Shaping a nanobody against a MerR-type protein

Our target was an HTH merR-type domain-containing protein from Lactobacillaceae, or possibly just one domain of it. The site was mostly helical, with acidic side chains beside a hydrophobic patch.

The target sequence: MAYSIGQVAEKTGLSSYTLRYYDKEGLMPFVHRGNGGRREFTENDMDFVDLISCLKETGMSLKEIRDFVKYVNGRQYYFGRTISYV

The starting binder, a 118-residue nanobody: QVKLEESGGGLVQAGGSLRLSCAASGRLDEYLGMGWFRQTPGKERELVAAIVFVVDILHYADSVKGRFTISRDNAKSTVYLQMNSLKPEDTAVYYCAARLPLNLRLYWGPGTQVTVSS

A model of the two together, with the target as the first chain:
């Protein structure tokens, strides 16, 4: 199931502006674009966006979060298993 | 319903230690993360330490790095804050906070007073 950026905003409670800002700042490199160039979020992408917002709430800087995302993206096998939750 | 209850606060001399506990309703794996904030009169709550459960990431405010340690006990559904080398400026009300998945609302405990005398 693929979600639009607006649907992700509804489910996470984040504004579309915040999601576009996250994208612009390189926090969502994992999100693909489908037909027409629109962002298509998977269920896992939405959960990962939610995790990013949580890390921001802990006071992590934008740079620290970006470094985390790059680290996880390079080691998806381990973190994919770790960040799957019910 | 999320319920959080802090304990372990009190009066301690500078250089001393305290261990705060936050008992949470339900299992800890139902939360995305939990943390400790503190507040002095006339100031906003500030983050002290946080743990993001699914990725086991710990984060500390610069002012407490090396002195405070956040930890958890899943069997007791409890998060701890071990506070060592306490300073008078650590005096505050300490609040436990919790974050659920896909819910930006933070849930708060009632707070526990920590007073560090010089």
């Amino acid at each position: 199931m693929a979600y639009s950026i607006g649907q992700v905003a509804e489910k996470t409670g984040l504004s579309s502006y915040t999601l576009r800002y996250y994208d612009k700042e390189g926090l969502m490199p994992f999100v693909h674009r489908g037909n027409g160039g629109r962002r298509e979020f998977t269920e896992n992408d939405m959960d990962f966006v939610d995790l990013i917002s949580c890390l921001k709430e802990t006071g992590m800087s934008l740079k620290e979060i970006r470094d985390f995302v790059k680290y996880v993206n390079g080691r998806q096998y381990y973190f994919g298993r770790t960040i799957s939750y019910v | 319903q999320v319920k959080l209850e802090e304990s372990g606060g009190g009066l301690v001399q500078a250089g001393g230690s305290l261990r705060l506990s936050c008992a949470a309703s339900g299992r800890l794996d139902e939360y995305l993360g939990m943390g400790w904030f503190r507040q002095t009169p006339g100031k906003e709550r500030e983050l002290v330490a946080a743990i993001v459960f699914v990725v086991d990431i710990l984060h500390y405010a610069d002012s407490v790095k090396g002195r405070f340690t956040i930890s958890r006990d899943n069997a007791k559904s409890t998060v701890y804050l071990q506070m060592n080398s306490l300073k008078p400026e650590d005096t505050a009300v300490y609040y436990c906070a919790a974050r659920l998945p896909l819910n930006l609302r933070l849930y708060w405990g009632p707070g526990t007073q920590v007073t560090v005398s010089s």

I number each chain sequentially, without an antibody numbering scheme. At the start, the binder's CDR2 loop lay against the target's Leu51, Cys54, Leu55 and Phe68, while CDR3 reached the target's Asp50 and Glu57 and its loop at Gly13 and Leu14.

In each trial, a script mutated the best binder so far, which I call the reference. Every structure and binding change here came from a computer prediction, and none was measured.

1. A50L+L104G changed the binder's Ala50, which rested on target Thr58, and its Leu104, which lay against target Gly13 and Leu14. Probably, the pair left the binder holding the target less tightly, as modelled, so the starting design stayed. The variant could not be placed reliably. Leucine may have crowded the threonine, or glycine may have given up useful packing.

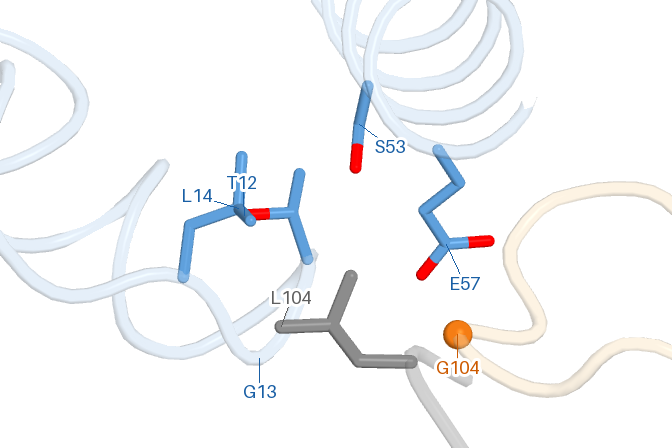
L104G is shown with the old side chain in gray, the new residue in orange, and target Thr12, Gly13, Leu14, Ser53 and Glu57 in blue. Only one of the repeated predictions is pictured each time, with dashes for its possible hydrogen bonds; the discussion ignores those that don't recur across predictions.

2. A50Y+V55I+R99I changed the binder's Ala50, on target Thr58, and its Val55, on target Leu51 and Phe68. It also replaced binder Arg99, which formed salt bridges with target Asp50 and Glu57, hydrogen-bonded to Ser53 and touched Cys54. Due to these mutations, the predicted interaction was severely undermined, and they were dropped. No dependable pose emerged. Isoleucine cannot form salt bridges, which offered one explanation, though either companion could have contributed.

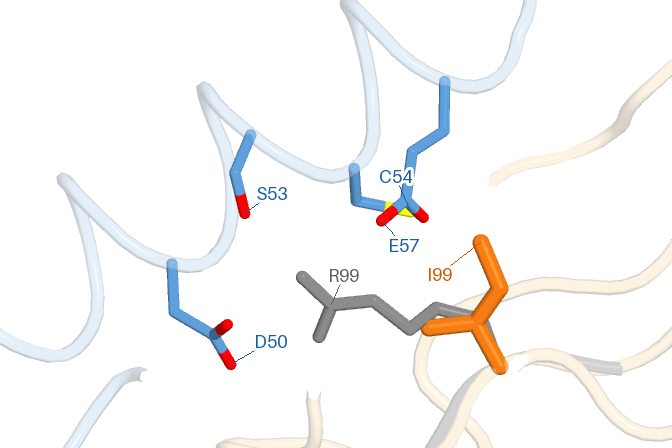
R99I is overlaid on the reference pose beside target Asp50, Ser53, Cys54 and Glu57.

3. V54A+L102Y changed binder Val54, which touched target Ile83, and binder Leu102, which leaned on target Asp50 and hydrogen-bonded to it through its own backbone. In silico, the pair was expected to raise affinity, and it became the reference. Binder Ala54 only grazed the isoleucine. Binder Tyr102 kept the backbone bond and spread onto target Lys11, Thr12, Met46 and Asp47, hydrogen-bonding to the backbone of the last two and to the Asp47 side chain. I suspect its longer reach and polar tip drove the gain.

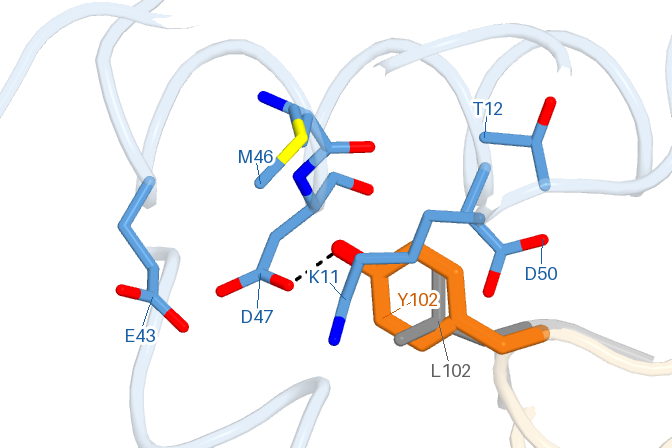
L102Y appears among target Lys11, Thr12, Glu43, Met46, Asp47 and Asp50.

4. E30V+Y102P+L104F changed binder Glu30, which had no lasting contact, that tyrosine with its bonds around target Asp47, and the leucine on target Gly13 and Leu14. I entered this as a large predicted regression from the reference, which stayed. There was no trustworthy pose to inspect. Proline lacks both a hydroxyl and a backbone NH, so it plausibly gave up the tyrosine's hydrogen bonds.

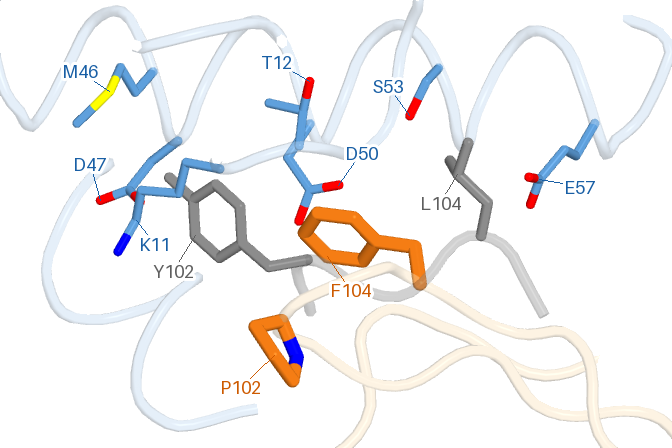
Y102P and L104F are overlaid on the reference pose near target Thr12, Met46, Asp47 and Asp50.

5. L32Q+H59Q+Y102R replaced the same tyrosine, along with binder Leu32, which touched target Asp50, Leu51 and Cys54. It also changed binder His59, which lay along target Thr58, Gly59 and Met60 and bonded to the threonine's backbone. Per the model, the trio probably boosted affinity, and all three were carried forward. Binder Arg102 formed salt bridges with target Glu43 and Asp47, bonded to the Glu43 backbone and kept its own backbone bond to Asp50. Binder Gln32 hydrogen-bonded to target Asp50, binder Gln59 lost the histidine's bond, and binder Ile57 gained contact with target Met60. A better match to the acidic surface seemed the likely reason, although no mutation was tested alone.

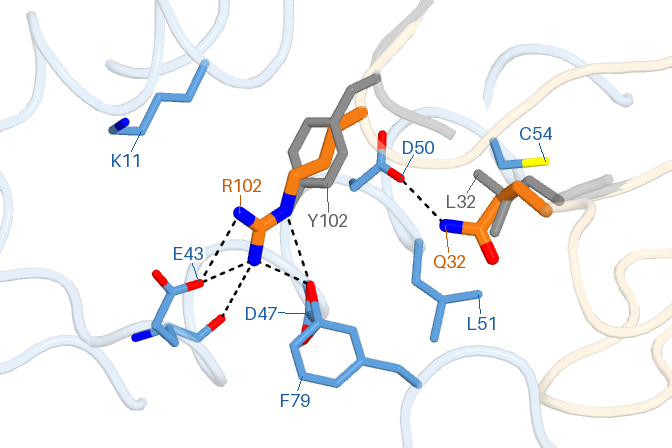
Y102R and L32Q appear with target Glu43, Asp47, Asp50, Leu51 and Cys54.

6. L58T+P101K+L104V changed binder Leu58, which had no stable contact, binder Pro101, which brushed target Asp50, and binder Leu104, on target Gly13 and Leu14. If I had to sum up the prediction in a word, it'd be better, and this became the reference. Binder Val104 kept the packing and added a backbone-to-backbone hydrogen bond with target Thr12, while the other two positions gained no contacts. Elsewhere, binder Gln32 reached target Leu51, and binder Gln59 left target Met60. Perhaps the shorter valine let the backbones approach, and lysine's charge may have suited the acidic surroundings.

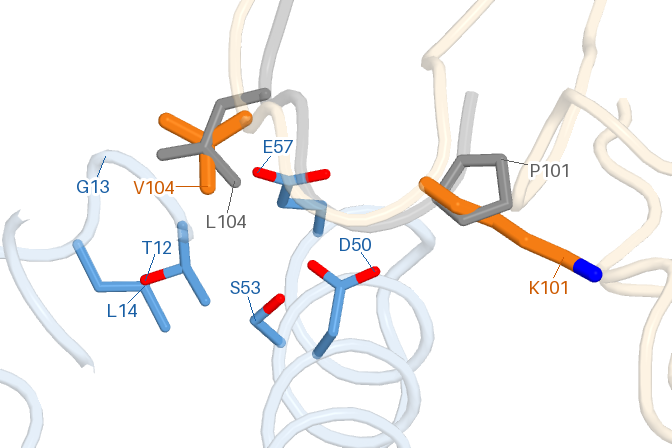
L104V and P101K appear with target Thr12, Gly13, Leu14 and Asp50.

7. V55N+I57V changed binder Val55, on target Leu51 and Phe68, and binder Ile57, on target Leu55, Met60 and Phe68. Probably, the pair left the binder gripping far less tightly, by the prediction, and the reference held. The model found no convincing placement. A polar amide and a shortened side chain presumably covered the hydrophobic patch poorly.

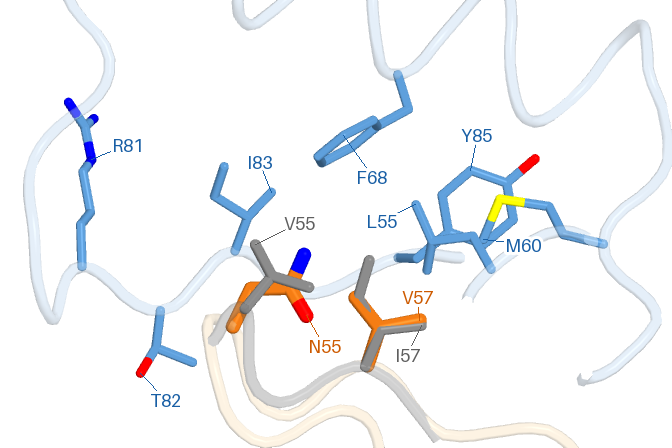
I57V and V55N are overlaid on the reference pose near target Leu55, Met60, Phe68 and Ile83.

8. D56S+I57V+N103L changed that isoleucine on the hydrophobic patch, binder Asp56, which had no persistent contact, and binder Asn103, which skimmed target Thr12 and Asp50. Due to this set, the computed interaction was greatly weakened, so it was discarded. Binder Val57 kept target Leu55 but lost Met60 and Phe68, and binder Arg99 slipped off target Cys54. Contacts at the other mutated positions were unchanged, suggesting that isoleucine's extra carbon mattered, though effects on loop shape remained possible.

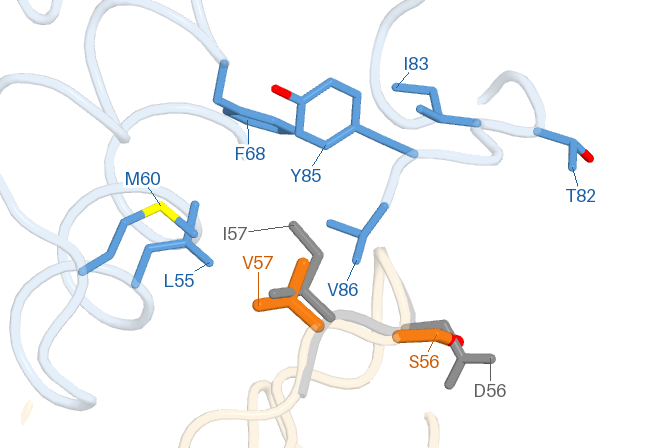
I57V and D56S appear with target Leu55, Met60, Phe68 and Thr82.

9. D56G+R99M+R102T changed binder Asp56, without a steady partner, and two binder arginines: Arg99, paired with target Asp50 and Glu57, and Arg102, paired with target Glu43 and Asp47. In silico, these mutations were expected to lower affinity sharply, and none was kept. The pose was uncertain, but removing two positive charges from opposite an acidic helix was a likely cause.

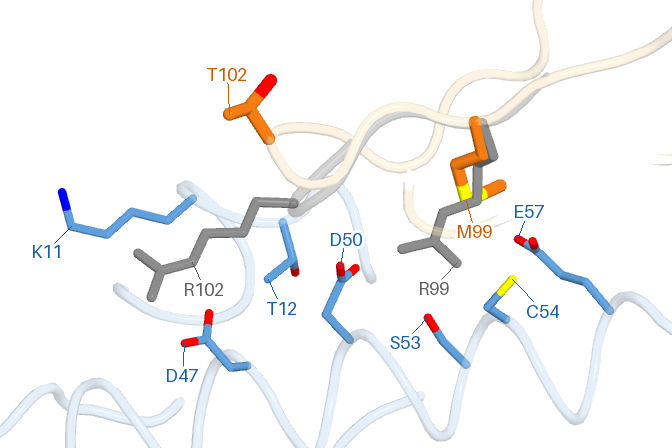
R99M and R102T are overlaid on the reference pose near target Asp47, Asp50, Ser53 and Glu57.

10. V55Y+I57L+V104S changed the binder's Val55 and Ile57, which shared target Phe68, and its Val104, which met target Thr12, Gly13 and Leu14. My entry was a steep predicted regression, leaving the reference in place. No new contacts could be assigned with confidence. Tyrosine and leucine can both cover nonpolar surfaces, so shape may have mattered too, unless the serine was responsible.

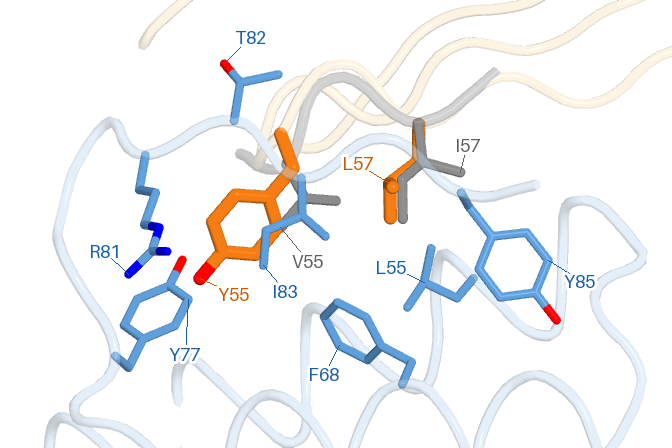
V55Y and I57L are overlaid on the reference pose near target Leu55, Phe68, Tyr77 and Ile83.

11. V55S+I57Y changed the binder pair that together covered target Leu51, Leu55, Met60 and Phe68. Per the model, this probably lowered affinity a great deal, and the reference remained. Without a reliable pose, I could only infer that serine offered too little nonpolar surface, that tyrosine was too bulky, or both.

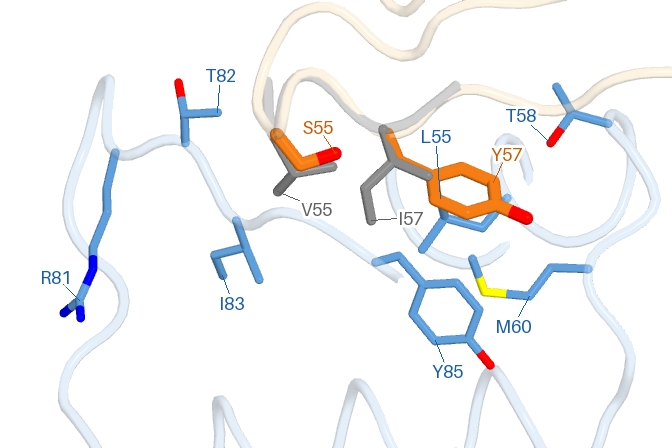
I57Y and V55S are overlaid on the reference pose near target Leu55, Thr58, Met60 and Ile83.

12. V55P+R102G+N103F changed binder Val55, on target Leu51 and Phe68, binder Arg102, bridging target Glu43 and Asp47, and binder Asn103, lightly touching target Thr12 and Asp50. In a word, the prediction was worse, and by a wide margin, so the set was dropped. Its placement was unresolved. Glycine could not supply the salt bridges, and proline may have distorted CDR2.

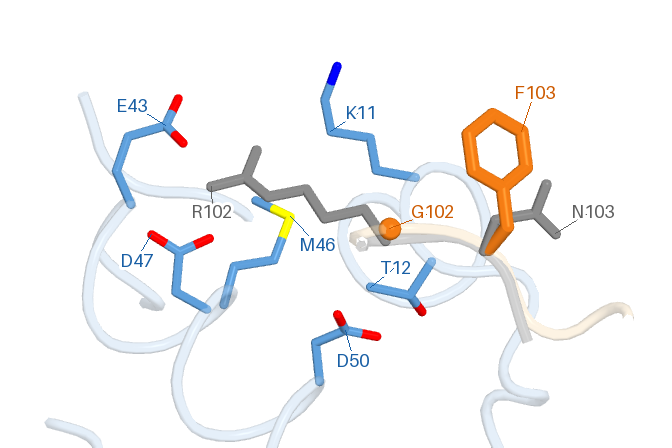
R102G and N103F are overlaid on the reference pose near target Thr12, Glu43, Asp47 and Asp50.

13. R99K+R102H+N103D replaced both of the binder's salt-bridging arginines and the asparagine that grazed target Thr12 and Asp50. Probably, this left predicted binding much looser, and the reference stood. The model gave no credible pose. Lysine keeps the charge but lacks arginine's broad hydrogen-bonding group, histidine is mostly neutral, and aspartate could repel the target's acids, so any of them might have hurt.

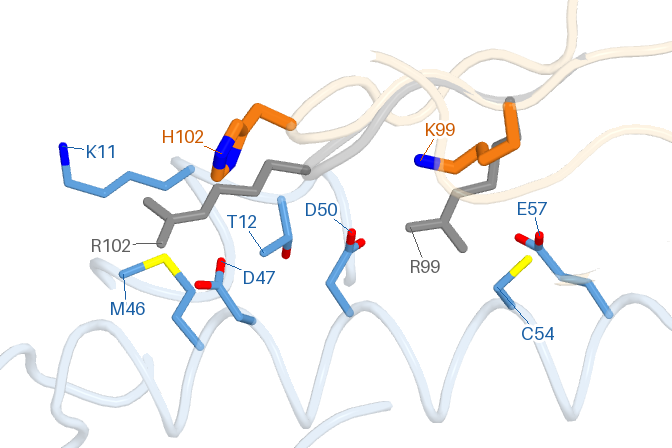
R102H and R99K are overlaid on the reference pose near target Met46, Asp47, Asp50 and Glu57.

14. Q32M+R102L+V104L changed binder Gln32, bonded to target Asp50, binder Arg102, paired with target Glu43 and Asp47, and binder Val104, backbone-bonded to target Thr12. Due to these mutations, the modelled interaction was undermined, and they were not retained. All three new residues still touched the target, and binder Leu102 kept the backbone bond to target Asp50, but the polar links I just named were gone. Packing alone apparently could not replace them.

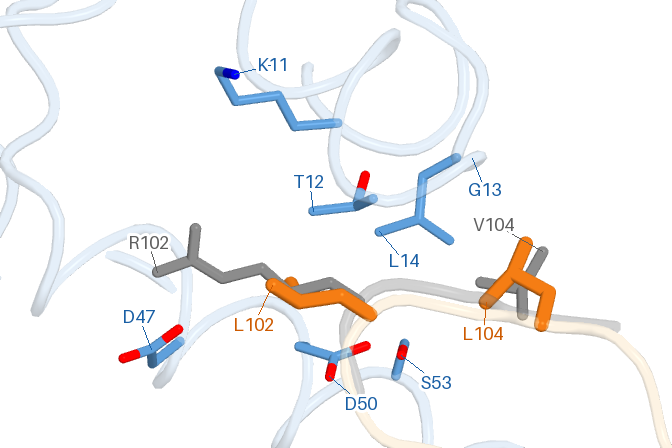
R102L and V104L appear with target Thr12, Gly13, Leu14, Asp47 and Asp50.

15. I57N+K101P+N103D changed binder Ile57, on target Leu55, Met60 and Phe68, and the binder's Lys101 and Asn103, both just brushing target Asp50. In silico, the set was expected to lower affinity, so the reference stayed. Binder Asn57 touched only target Leu55, the other two contacts remained faint, and binder Arg99 lost a hydrogen bond to the backbone of target Asp50. As with valine in trial 8, uncovering part of the hydrophobic patch was a plausible cost, though the contacts did not explain why this drop was smaller.

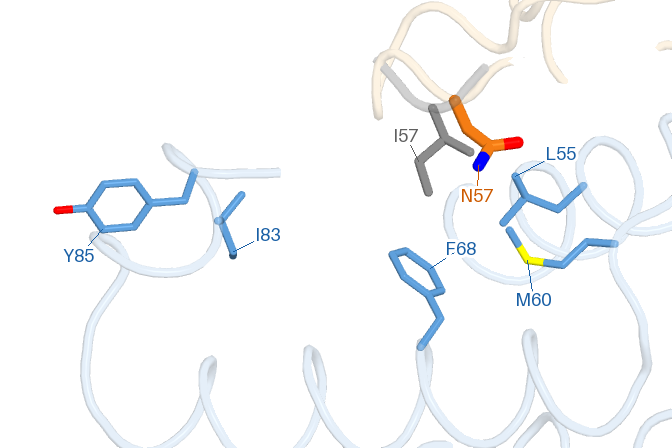
I57N appears with target Leu55, Met60, Phe68, Ile83 and Tyr85.

16. V52Y+D56V changed binder Val52, seated on target Cys54 and Leu55, and binder Asp56, which had no regular partner. This went down as a large predicted regression, and the reference was kept. Binder Tyr52 added contact with target Leu51, it and binder Gln59 hydrogen-bonded to target Thr58, and binder Val56 grazed target Ser84. However, binder Ala50 lost target Thr58, and binder Ile57 lost target Leu55 and Met60. The large ring may have made its contacts by wedging its neighbours away.

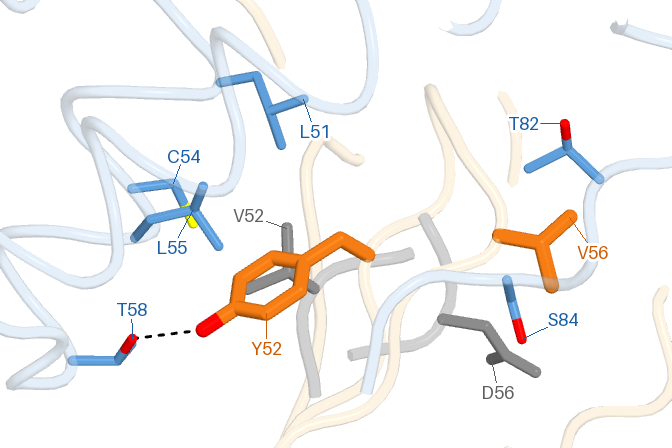
V52Y and D56V appear with target Leu51, Cys54, Leu55, Thr58 and Ser84.

The best design overall came from trial 6 and carried L32Q+V54A+L58T+H59Q+P101K+L102R+L104V. It was predicted to be far better than the start, with moderate confidence in its interface.

Its sequence: QVKLEESGGGLVQAGGSLRLSCAASGRLDEYQGMGWFRQTPGKERELVAAIVFAVDITQYADSVKGRFTISRDNAKSTVYLQMNSLKPEDTAVYYCAARLKRNVRLYWGPGTQVTVSS

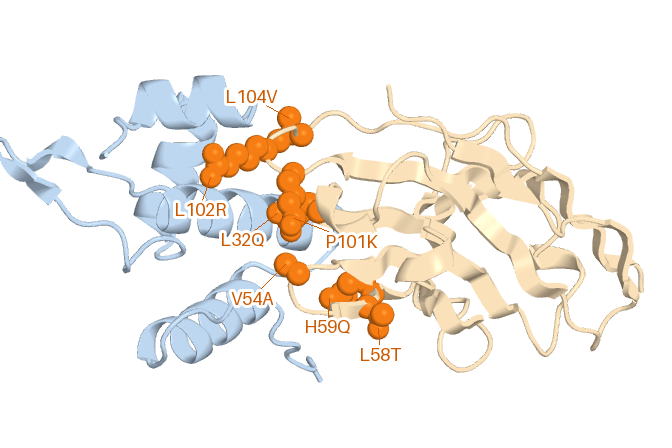
The whole final complex shows the target in pale blue and the binder in pale orange, with side chains that differ from the start as orange spheres.

So what did this target want? Opposite its acidic helix, the predictions favored positive charge and hydrogen bonding: binder Arg99 for target Asp50 and Glu57, binder Arg102 for target Glu43 and Asp47, and binder Gln32 for target Asp50. On its hydrophobic patch, they favored the binder's branched, nonpolar Val52, Val55 and Ile57. Around target Thr58, the favored design had the binder's Leu47, small Ala50 and Gln59, and at the target's loop it had binder Val104, whose backbone bonded to target Thr12.

The predictions disfavored variants that gave up those arginines, added bulk at binder positions 50 or 52, or altered the shape or polarity of binder positions 55 and 57, even conservatively. Because mutations always came in groups, the preference at each position remained an inference.